# An antibody Fv against a Rhodopseudomonas toxin

## The site and its chemistry

The site on this Rhodopseudomonas toxin posed a problem of mixed chemistry. A short strand and adjoining helices placed hydrophobic side chains among acidic, basic and neutral polar ones, so a binder had to cover greasy surface without leaving polar groups stranded.

Target sequence: MARKFRLSEQAEADLNSIWRYIASADVRAANGQIDRLTEAMDLLAEAPLAGRARPEFGAQLRSFFLRGYTIFYVVTPGGIEIARVLHERMDIDPADFS

Starting Fv: VH: EVQLQESGPGLVKPSETLSLTCTVSGFSLDDDGLSWVRQPPGKGLEWLGVMLLGGKTVYNSVFKSRLTISKDNSKNQVSLKLSSVTAADTAVYYCARLFFFALVFAYWGQGTLVTVSS VL: DIVLTQSPDSLAVSLGERATINCRASESVSNGSHNDLHWFQQKPGQPPKLLIYRANIQRSGIPDRFSGSGSRTDFTLTISSLQAEDVAVYYCHQFNGGRSTFGGGTKVEIK

Computed backbone of the complex, before any changes:
């Protein structure tokens, strides 16, 4: 059975904000960045331990850096759940995952 | 918190104009699309139109001649006007927030019933 | 406009059994490596609730028994073990070129 990813509401809002930021200058670039991020999520669902463990932000939380963004996720029986997608320049706080 | 709330008269006479307002909070009308969708009693969902970025509107061709969608940023509102209504326009009317990253209606209002009757 | 055709129009399934709902698009809804087709659940007196978007992505909080599959023009929503709270009408939906269409809906009932 194929492993898959789920998006939290926070992760949806993060992706929508990323799209809006890039699309203000270039809609094709915005779509491309979303595609790269979601393709990475598909790969992470198949290899959940490829990301770095981040217990300082939450039990079971892992992160994966891609092209200026960090994907934060937890491993689930069916794959992964995406908690946040944050730009590299953002300060990260444990409250971002609560 | 994201919220959408439809409001307007529940009863409209045939041949008049149906006028509804969607009031939003928790996001900016300049950042996301907002769409109107209706559902006649006992029937399926019917897309009416969408307000996209930059104030651009796209309408379902069936309703295009009778339909106007507009926004008022100062009130965080998007309006729907449907002219020359008949009994066939009786429906629950919903507004929905469009997330552009996936082209999906992620959040919906509770809907408001509009009845077209003499 | 892309026409979405759902089948069946209604479906009666015993508790705990599999429910399968099909959606066929008149044109491909593929966009590169993904499919821009979405699934909604609607219970009486409630707005539609997003279950699955882009054919197979679940929201957090949606039970694992709901899954989506398919590509291009042929899509399936599966409920692996029907629960009483899953009695609802299910709609597929797409948005292309600024224009949106919905399938006609599939009513799921307990047999």
């Amino acid at each position: 059975m194929a492993r898959k990813f789920r998006l939290s509401e926070q992760a949806e809002a993060d992706l929508n904000s990323i799209w809006r930021y890039i699309a203000s200058a270039d809609v094709r670039a915005a779509n491309g960045q979303i595609d790269r991020l979601t393709e990475a999520m598909d790969l992470l669902a198949e290899a959940p331990l490829a990301g770095r463990a981040r217990p300082e932000f939450g039990a079971q939380l892992r992160s994966f850096f891609l092209r200026g963004y960090t994907i934060f996720y937890v491993v689930t029986p069916g794959g992964i759940e995406i908690a946040r997608v944050l730009h590299e320049r953002m300060d990260i706080d444990p409250a971002d995952f609560s | 918190e994201v919220q959408l709330q439809e409001s307007g008269p529940g009863l409209v006479k045939p041949s008049e104009t149906l006028s509804l307002t969607c009031t939003v909070s928790g996001f900016s009308l300049d950042d996301d699309g907002l769409s109107w969708v209706r559902q006649p009693p006992g029937k399926g969902l019917e897309w009416l139109g969408v307000m996209l970025l930059g104030g651009k509107t796209v309408y379902n061709s069936v309703f295009k001649s009778r339909l106007t969608i507009s926004k008022d940023n100062s009130k965080n509102q998007v309006s729907l006007k449907l002219s020359s209504v008949t009994a066939a326009d009786t429906a629950v009317y919903y507004c929905a927030r469009l997330f552009f990253f996936a082209l999906v209606f992620a959040y919906w209002g509770q809907g408001t019933l509009v009845t077209v009757s003499s | 406009d892309i026409v979405l055709t759902q089948s069946p129009d209604s479906l009666a399934v015993s508790l705990g059994e599999r429910a399968t709902i099909n959606c066929r698009a008149s044109e491909s809804v593929s966009n590169g490596s993904h499919n821009d087709l979405h699934w909604f659940q609607q219970k009486p007196g409630q707005p539609p609730k997003l279950l699955i978007y882009r054919a197979n992505i679940q929201r957090s909080g949606i039970p694992d028994r709901f899954s989506g599959s398919g590509s291009r023009t042929d899509f399936t929503l599966t409920i692996s073990s029907l629960q009483a709270e899953d009695v609802a009408v299910y709609y597929c939906h797409q948005f292309n070129g600024g224009r949106s269409t919905f399938g006609g809906g599939t009513k799921v009932e307990i047999k």

Residues are numbered sequentially along each chain; binder residues are labelled heavy-chain or light-chain, and all others belong to the target. The structures and changes in binding described here were all computed, and none was measured. Each round mutated the best design so far, called the reference, which was initially the starting Fv.

## CDR-L2 and the middle of CDR-H3

Round 1 assessed light-chain R to N at position 59, and predicted binding was far weaker than that of the reference. In CDR-L2, the arginine had formed a salt bridge with E12 and a backbone hydrogen bond to R6. Asparagine, shorter and neutral, only grazed L7 and E12, and neighbouring light-chain residues lost hydrogen bonds too. The charge pair probably helped hold the loop in place, and the arginine was retained.

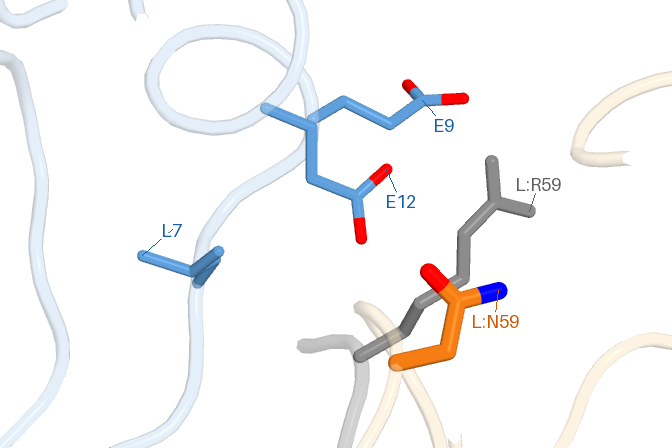
Light-chain R to N at position 59 near target L7, E9 and E12, with the old side chain gray, the new one orange and target residues blue. These views use one predicted model apiece and draw its polar contacts as dashes; the text goes by what most predictions agree on, which may be fewer bonds.

With light-chain Q to L at position 58 in round 2, the modelled grip neither tightened nor loosened appreciably. Leucine still lay against R6 but gave up glutamine's hydrogen bond to it and the backbone pairing with L7. Those bonds apparently contributed little on balance, and the reference stayed unchanged.

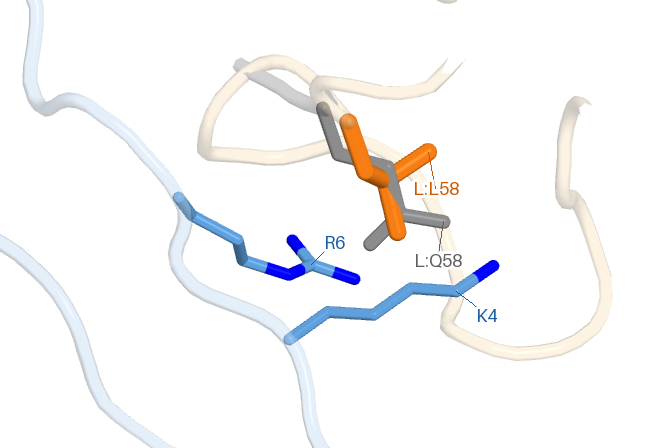
Light-chain Q to L at position 58, with target K4 and R6.

Round 3 combined heavy-chain F to Y at position 99 and F to S at position 100 with light-chain Q to L at position 58, and predicted affinity rose. In CDR-H3, tyrosine kept the contact with E12 and N16, while serine kept the backbone hydrogen bond to N16 and the contact with W19. Heavy-chain F101 gained its own backbone bond to N16, although heavy-chain Y107 lost its bond to E9. Since the leucine alone had been neutral, the heavy-chain pair was the likelier cause, but neither member was isolated. All three mutations entered the reference.

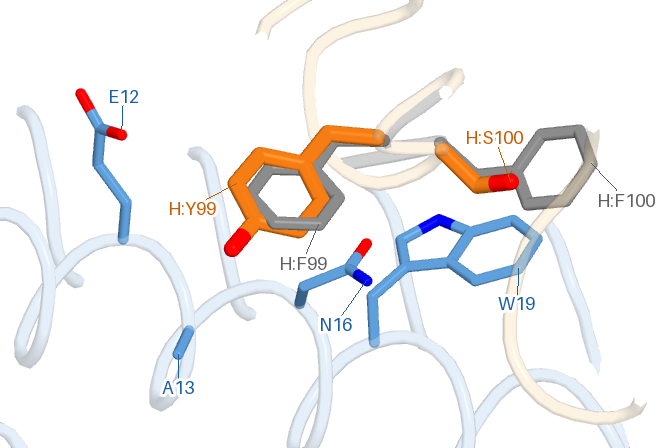
Heavy-chain F to Y at position 99 and F to S at position 100, with target E12, A13, N16 and W19.

Round 4 considered light-chain I to L at position 57, which improved predicted binding. Both isomers rested against F5, so the contacts did not explain the gain. Leucine, which branches further from the backbone, may have fitted the ring more comfortably. It was carried forward.

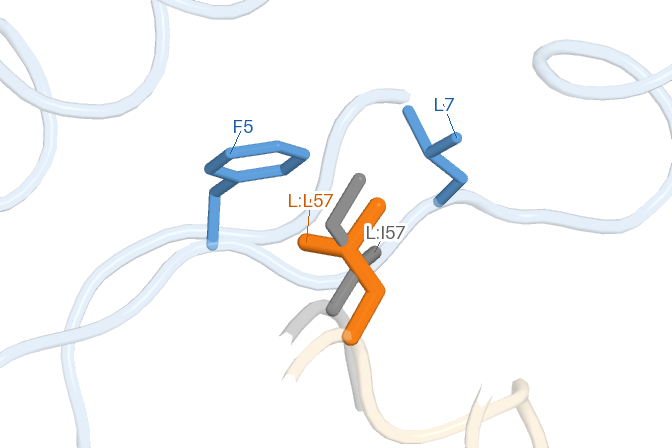
Light-chain I to L at position 57, with target F5 and L7.

## The heavy-chain loops along the helix

Round 5 indicated that heavy-chain Y to N at position 107 would probably compromise binding. The tyrosine, at the end of CDR-H3, only brushed E9, and asparagine made no lasting target contact. So small a difference hardly explained the loss; the ring may instead have supported the loop. The tyrosine stayed.

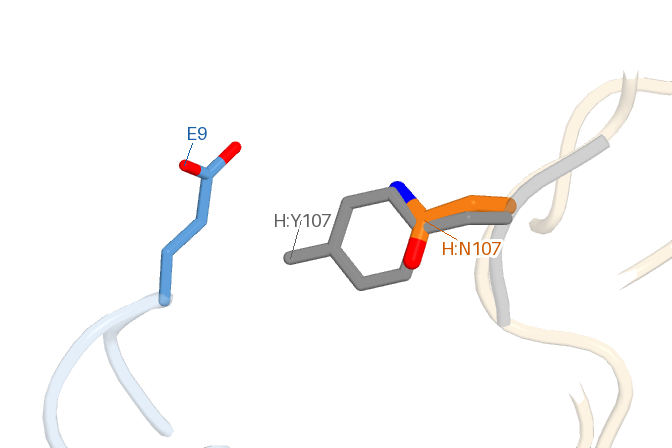
Heavy-chain Y to N at position 107, with target E9.

Carrying heavy-chain Y to E at position 99, the round 6 variant was predicted to underperform the reference by a wide margin. The ring had covered E12 and N16, whereas the glutamate variant could not be placed reliably on the target. Loss of that broad surface, perhaps aggravated by a negative charge near E12, was a plausible cause. The mutation was dropped.

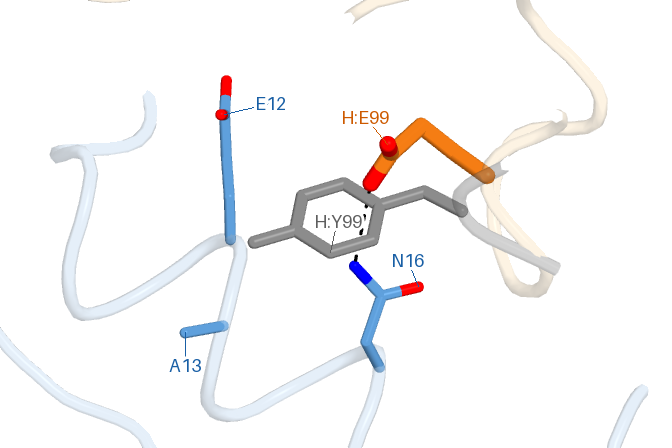
Heavy-chain Y to E at position 99, with target E12, A13 and N16.

Round 7 assessed heavy-chain Y to L at position 99 and S to V at position 100 with light-chain Y to F at position 53, and computed binding was far weaker. Leucine reached E12 but not N16, while valine preserved the serine's contacts. The framework phenylalanine still met L7 but, lacking a hydroxyl, lost the hydrogen bond to E12. Heavy-chain Y107 bonded to E12 instead. The blame could not be apportioned, and none was kept.

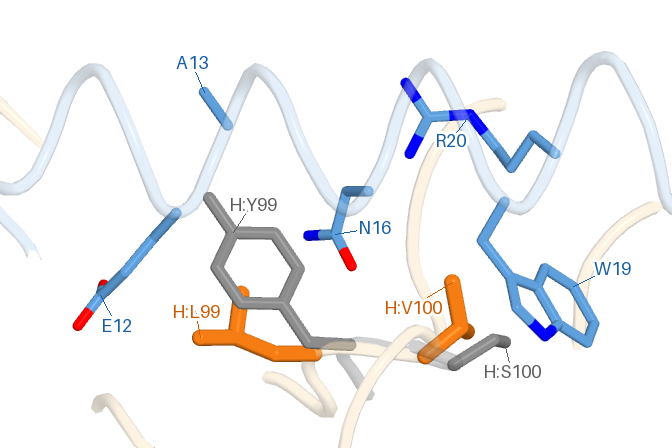
Heavy-chain S to V at position 100 and Y to L at position 99, with target E12, A13, N16, W19 and R20.

In round 8, heavy-chain D to W at position 31 loosened the predicted grip. Both residues lay against R20 from CDR-H1, but tryptophan offered no complementary charge, and heavy-chain F101 lost its backbone bond to N16. A small acid seemed better suited to this basic spot and was retained.

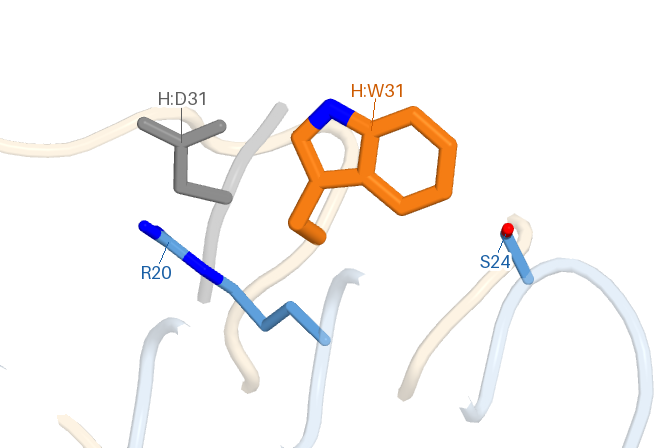
Heavy-chain D to W at position 31, with target R20 and S24.

For heavy-chain Y to S at position 99, in round 9, predicted affinity fell steeply. No dependable binding arrangement emerged. Serine kept a hydroxyl and added no charge, which suggested that the ring spanning E12 and N16 was what mattered. The reference stood.

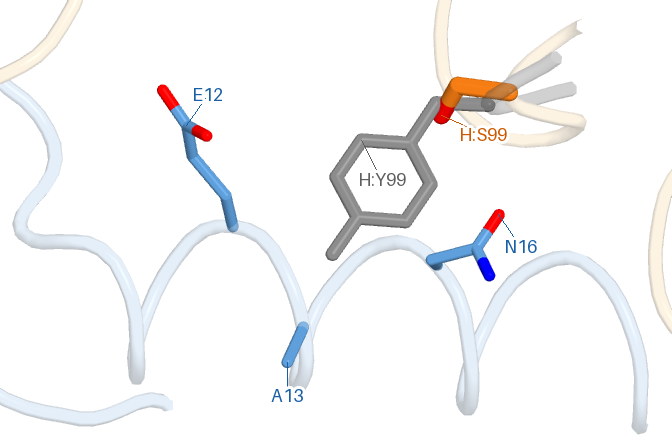
Heavy-chain Y to S at position 99, with target E12, A13 and N16.

Round 10 considered heavy-chain D to N at position 32, which worsened modelled binding. The amide preserved the hydrogen bond from CDR-H1 to N16, and heavy-chain Y107 regained its bond to E9. The missing charge was the likely cost, since this aspartate had paired with R20 in the starting design, although that bridge was not evident in the reference. The aspartate stayed.

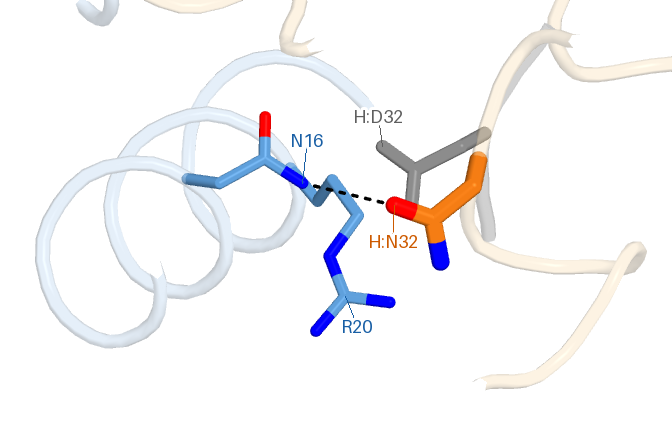
Heavy-chain D to N at position 32, with target N16 and R20.

According to round 11, heavy-chain Y to K at position 107 would probably impair binding. Lysine might have paired with E9, which tyrosine only skimmed, but it found no stable partner on the target. Light-chain S60 gained a hydrogen bond to E81. As with asparagine, a structural role for the ring was possible but unproven, and the mutation was discarded.

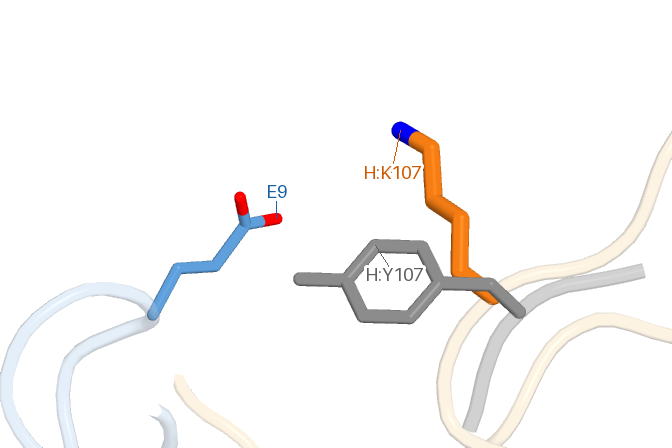
Heavy-chain Y to K at position 107, with target E9.

## The hydrophobic patch and its flanks

The round 12 variant carried heavy-chain Y to W at position 99 and F to H at position 101 with light-chain L to W at position 58, and was predicted to fall far short of the reference. The tryptophans preserved their predecessors' contacts, the light-chain one adding K4. Phenylalanine, however, had nestled among L7, E12, L15, N16, W19 and I34, whereas the more polar histidine reached only N16 and W19. Heavy-chain S100 and light-chain Y53 also lost hydrogen bonds. Uncovering the hydrophobic patch was a likely cause, though not an isolated one, and all three were rejected.

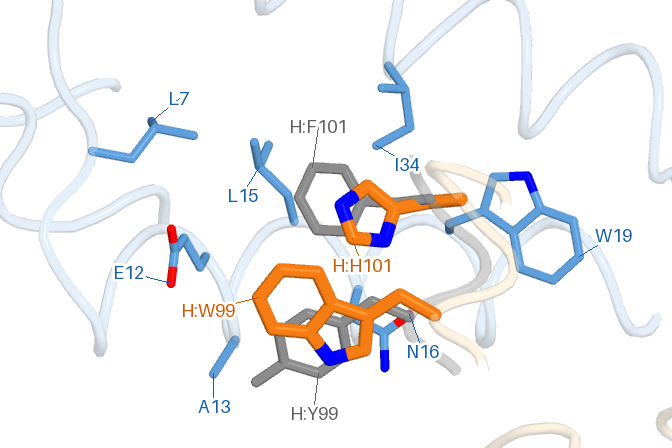
Heavy-chain F to H at position 101 and Y to W at position 99, with target L7, E12, A13, L15, N16, W19 and I34.

Round 13 assessed heavy-chain D to W at position 31 and L to M at position 53 with light-chain S to T at position 33, and predicted binding was weaker. Methionine extended the CDR-H2 contact from W19 to A23, and threonine in CDR-L1 turned a faint contact with D35 into a hydrogen bond. Tryptophan again lay against R20, and heavy-chain F101 again lost its backbone bond to N16. The added contacts apparently failed to offset the penalty seen in round 8, and the reference remained.

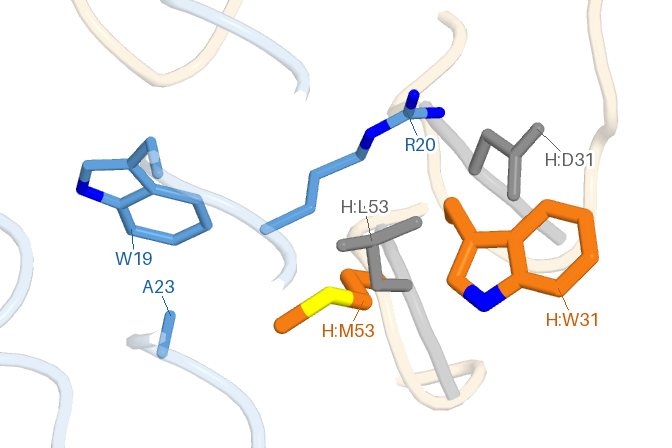
Heavy-chain L to M at position 53 and D to W at position 31, with target W19, R20 and A23.

Round 14 joined heavy-chain Y to W at position 99 with light-chain L to G at position 57 and L to M at position 58, and the computed grip loosened. Tryptophan covered E12, A13 and N16 and hydrogen-bonded to E12, while methionine stayed against R6 and restored backbone pairing with L7. Glycine, having no side chain, abandoned F5, and light-chain Y53 lost hold of E12. These losses may have outweighed the gains, leaving tryptophan's own effect unknown. None was adopted.

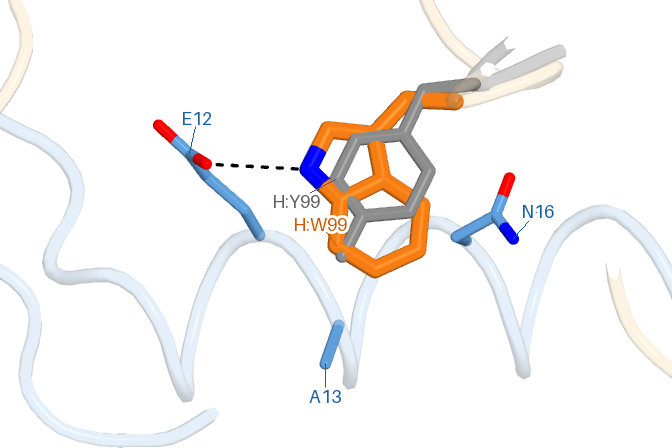
Heavy-chain Y to W at position 99, with target E12, A13 and N16.

With heavy-chain Y to N at position 99 in round 15, predicted affinity dropped sharply. The variant had no trustworthy placement on the target. As with glutamate and serine, a smaller polar group seemed unable to replace the ring over E12 and N16, so the tyrosine stayed.

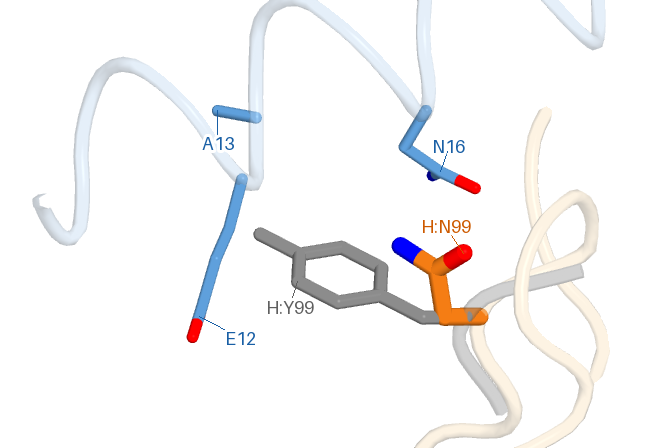
Heavy-chain Y to N at position 99, laid onto the earlier design's pose, with target E12, A13 and N16.

Round 16 considered three heavy-chain mutations, D to Y at position 31, L to K at position 53 and Y to Q at position 99, which greatly worsened predicted binding. The original residues had met R20, W19 and the E12/N16 surface, respectively, but the new complex was too uncertain to interpret. Earlier rounds made the lost ring at heavy-chain position 99 a suspect, without clearing the other two. The set was dropped.

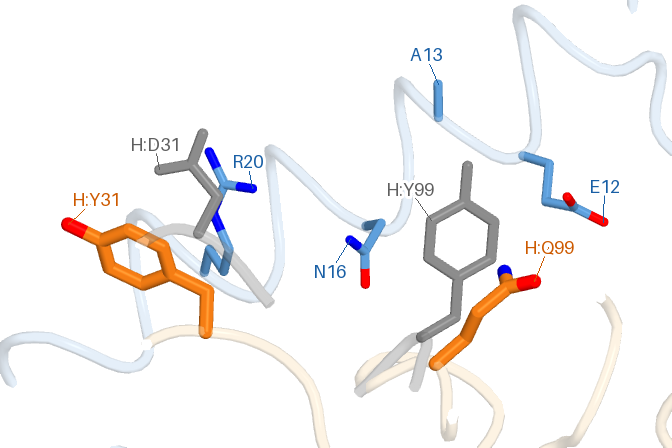
Heavy-chain Y to Q at position 99 and D to Y at position 31, with target E12, A13, N16 and R20.

## CDR-H3 and the adjoining light-chain surface

Round 17 indicated that heavy-chain L to N at position 103 would probably improve binding. Neither residue made lasting contact with the target, although heavy-chain D31 gained a backbone hydrogen bond to R20. The effect was presumably indirect, perhaps through the conformation of CDR-H3. The asparagine entered the reference.

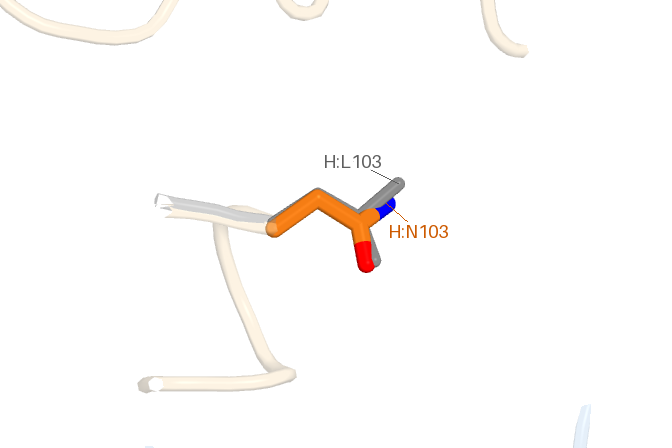
Heavy-chain L to N at position 103, with no target residue close enough to be drawn.

Bearing heavy-chain F to W at position 101 with light-chain R to Y at position 54 and L to K at position 58, the round 18 variant was predicted to underperform the reference badly. No credible bound structure was obtained. Tryptophan may have overfilled the phenylalanine's patch, and lysine brought positive charge towards R6, where leucine had lain. The replaced arginine had only skirted I34, D35 and T38. These effects could not be separated, and none of the mutations was kept.

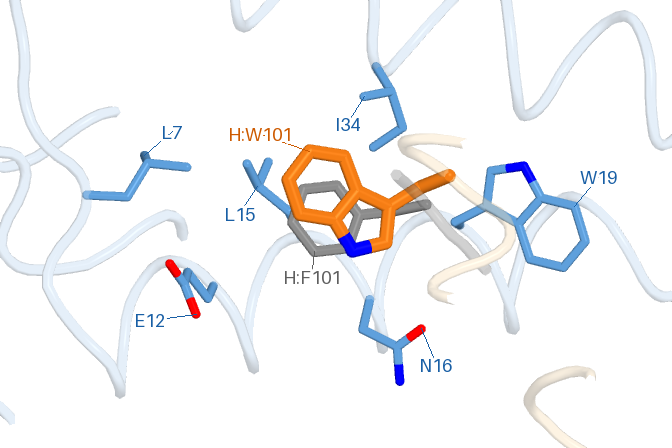
Heavy-chain F to W at position 101, with target L7, E12, L15, N16, W19 and I34.

## What the target asks of a binder

The best design came from round 17 and was predicted to bind far better than the starting Fv, with a confidently modelled interface. It carried heavy-chain Y99, S100 and N103 and light-chain L57 and L58.

Final Fv: VH: EVQLQESGPGLVKPSETLSLTCTVSGFSLDDDGLSWVRQPPGKGLEWLGVMLLGGKTVYNSVFKSRLTISKDNSKNQVSLKLSSVTAADTAVYYCARLYSFANVFAYWGQGTLVTVSS VL: DIVLTQSPDSLAVSLGERATINCRASESVSNGSHNDLHWFQQKPGQPPKLLIYRANLLRSGIPDRFSGSGSRTDFTLTISSLQAEDVAVYYCHQFNGGRSTFGGGTKVEIK

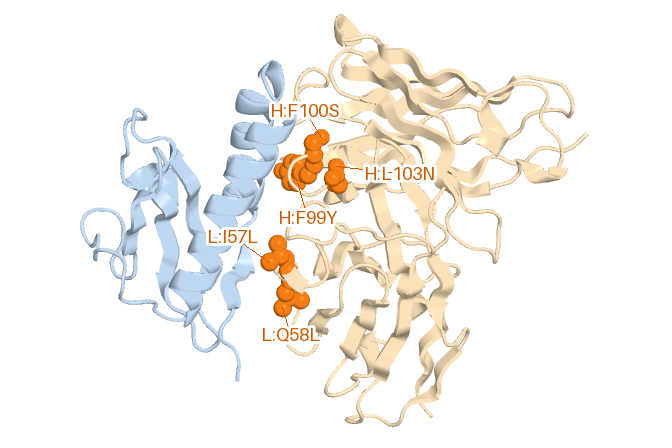
The whole final complex, with the target pale blue, the binder pale orange and side chains that differ from the start as orange spheres.

The predictions favored an aromatic core in CDR-H3, with heavy-chain Y99 across E12 and N16, and heavy-chain F101 in the patch lined by L7, L15, W19 and I34. Between them, a small serine sufficed, since its hydrogen bond to N16 came from the backbone. Heavy-chain N103 and Y107 were preferred despite having little or no target contact.

Around that core, they favored complementary charges: light-chain R59 against E12, and heavy-chain D31 and D32 by R20. Leucine suited light-chain position 57 beside F5 and was tolerated at light-chain position 58 beside R6.

The predictions argued most clearly against non-aromatic polar residues at heavy-chain position 99 and against removing those charges. Replacing heavy-chain F101 or removing the hydroxyl of light-chain Y53 also appeared unfavorable, though both were tested only alongside other mutations.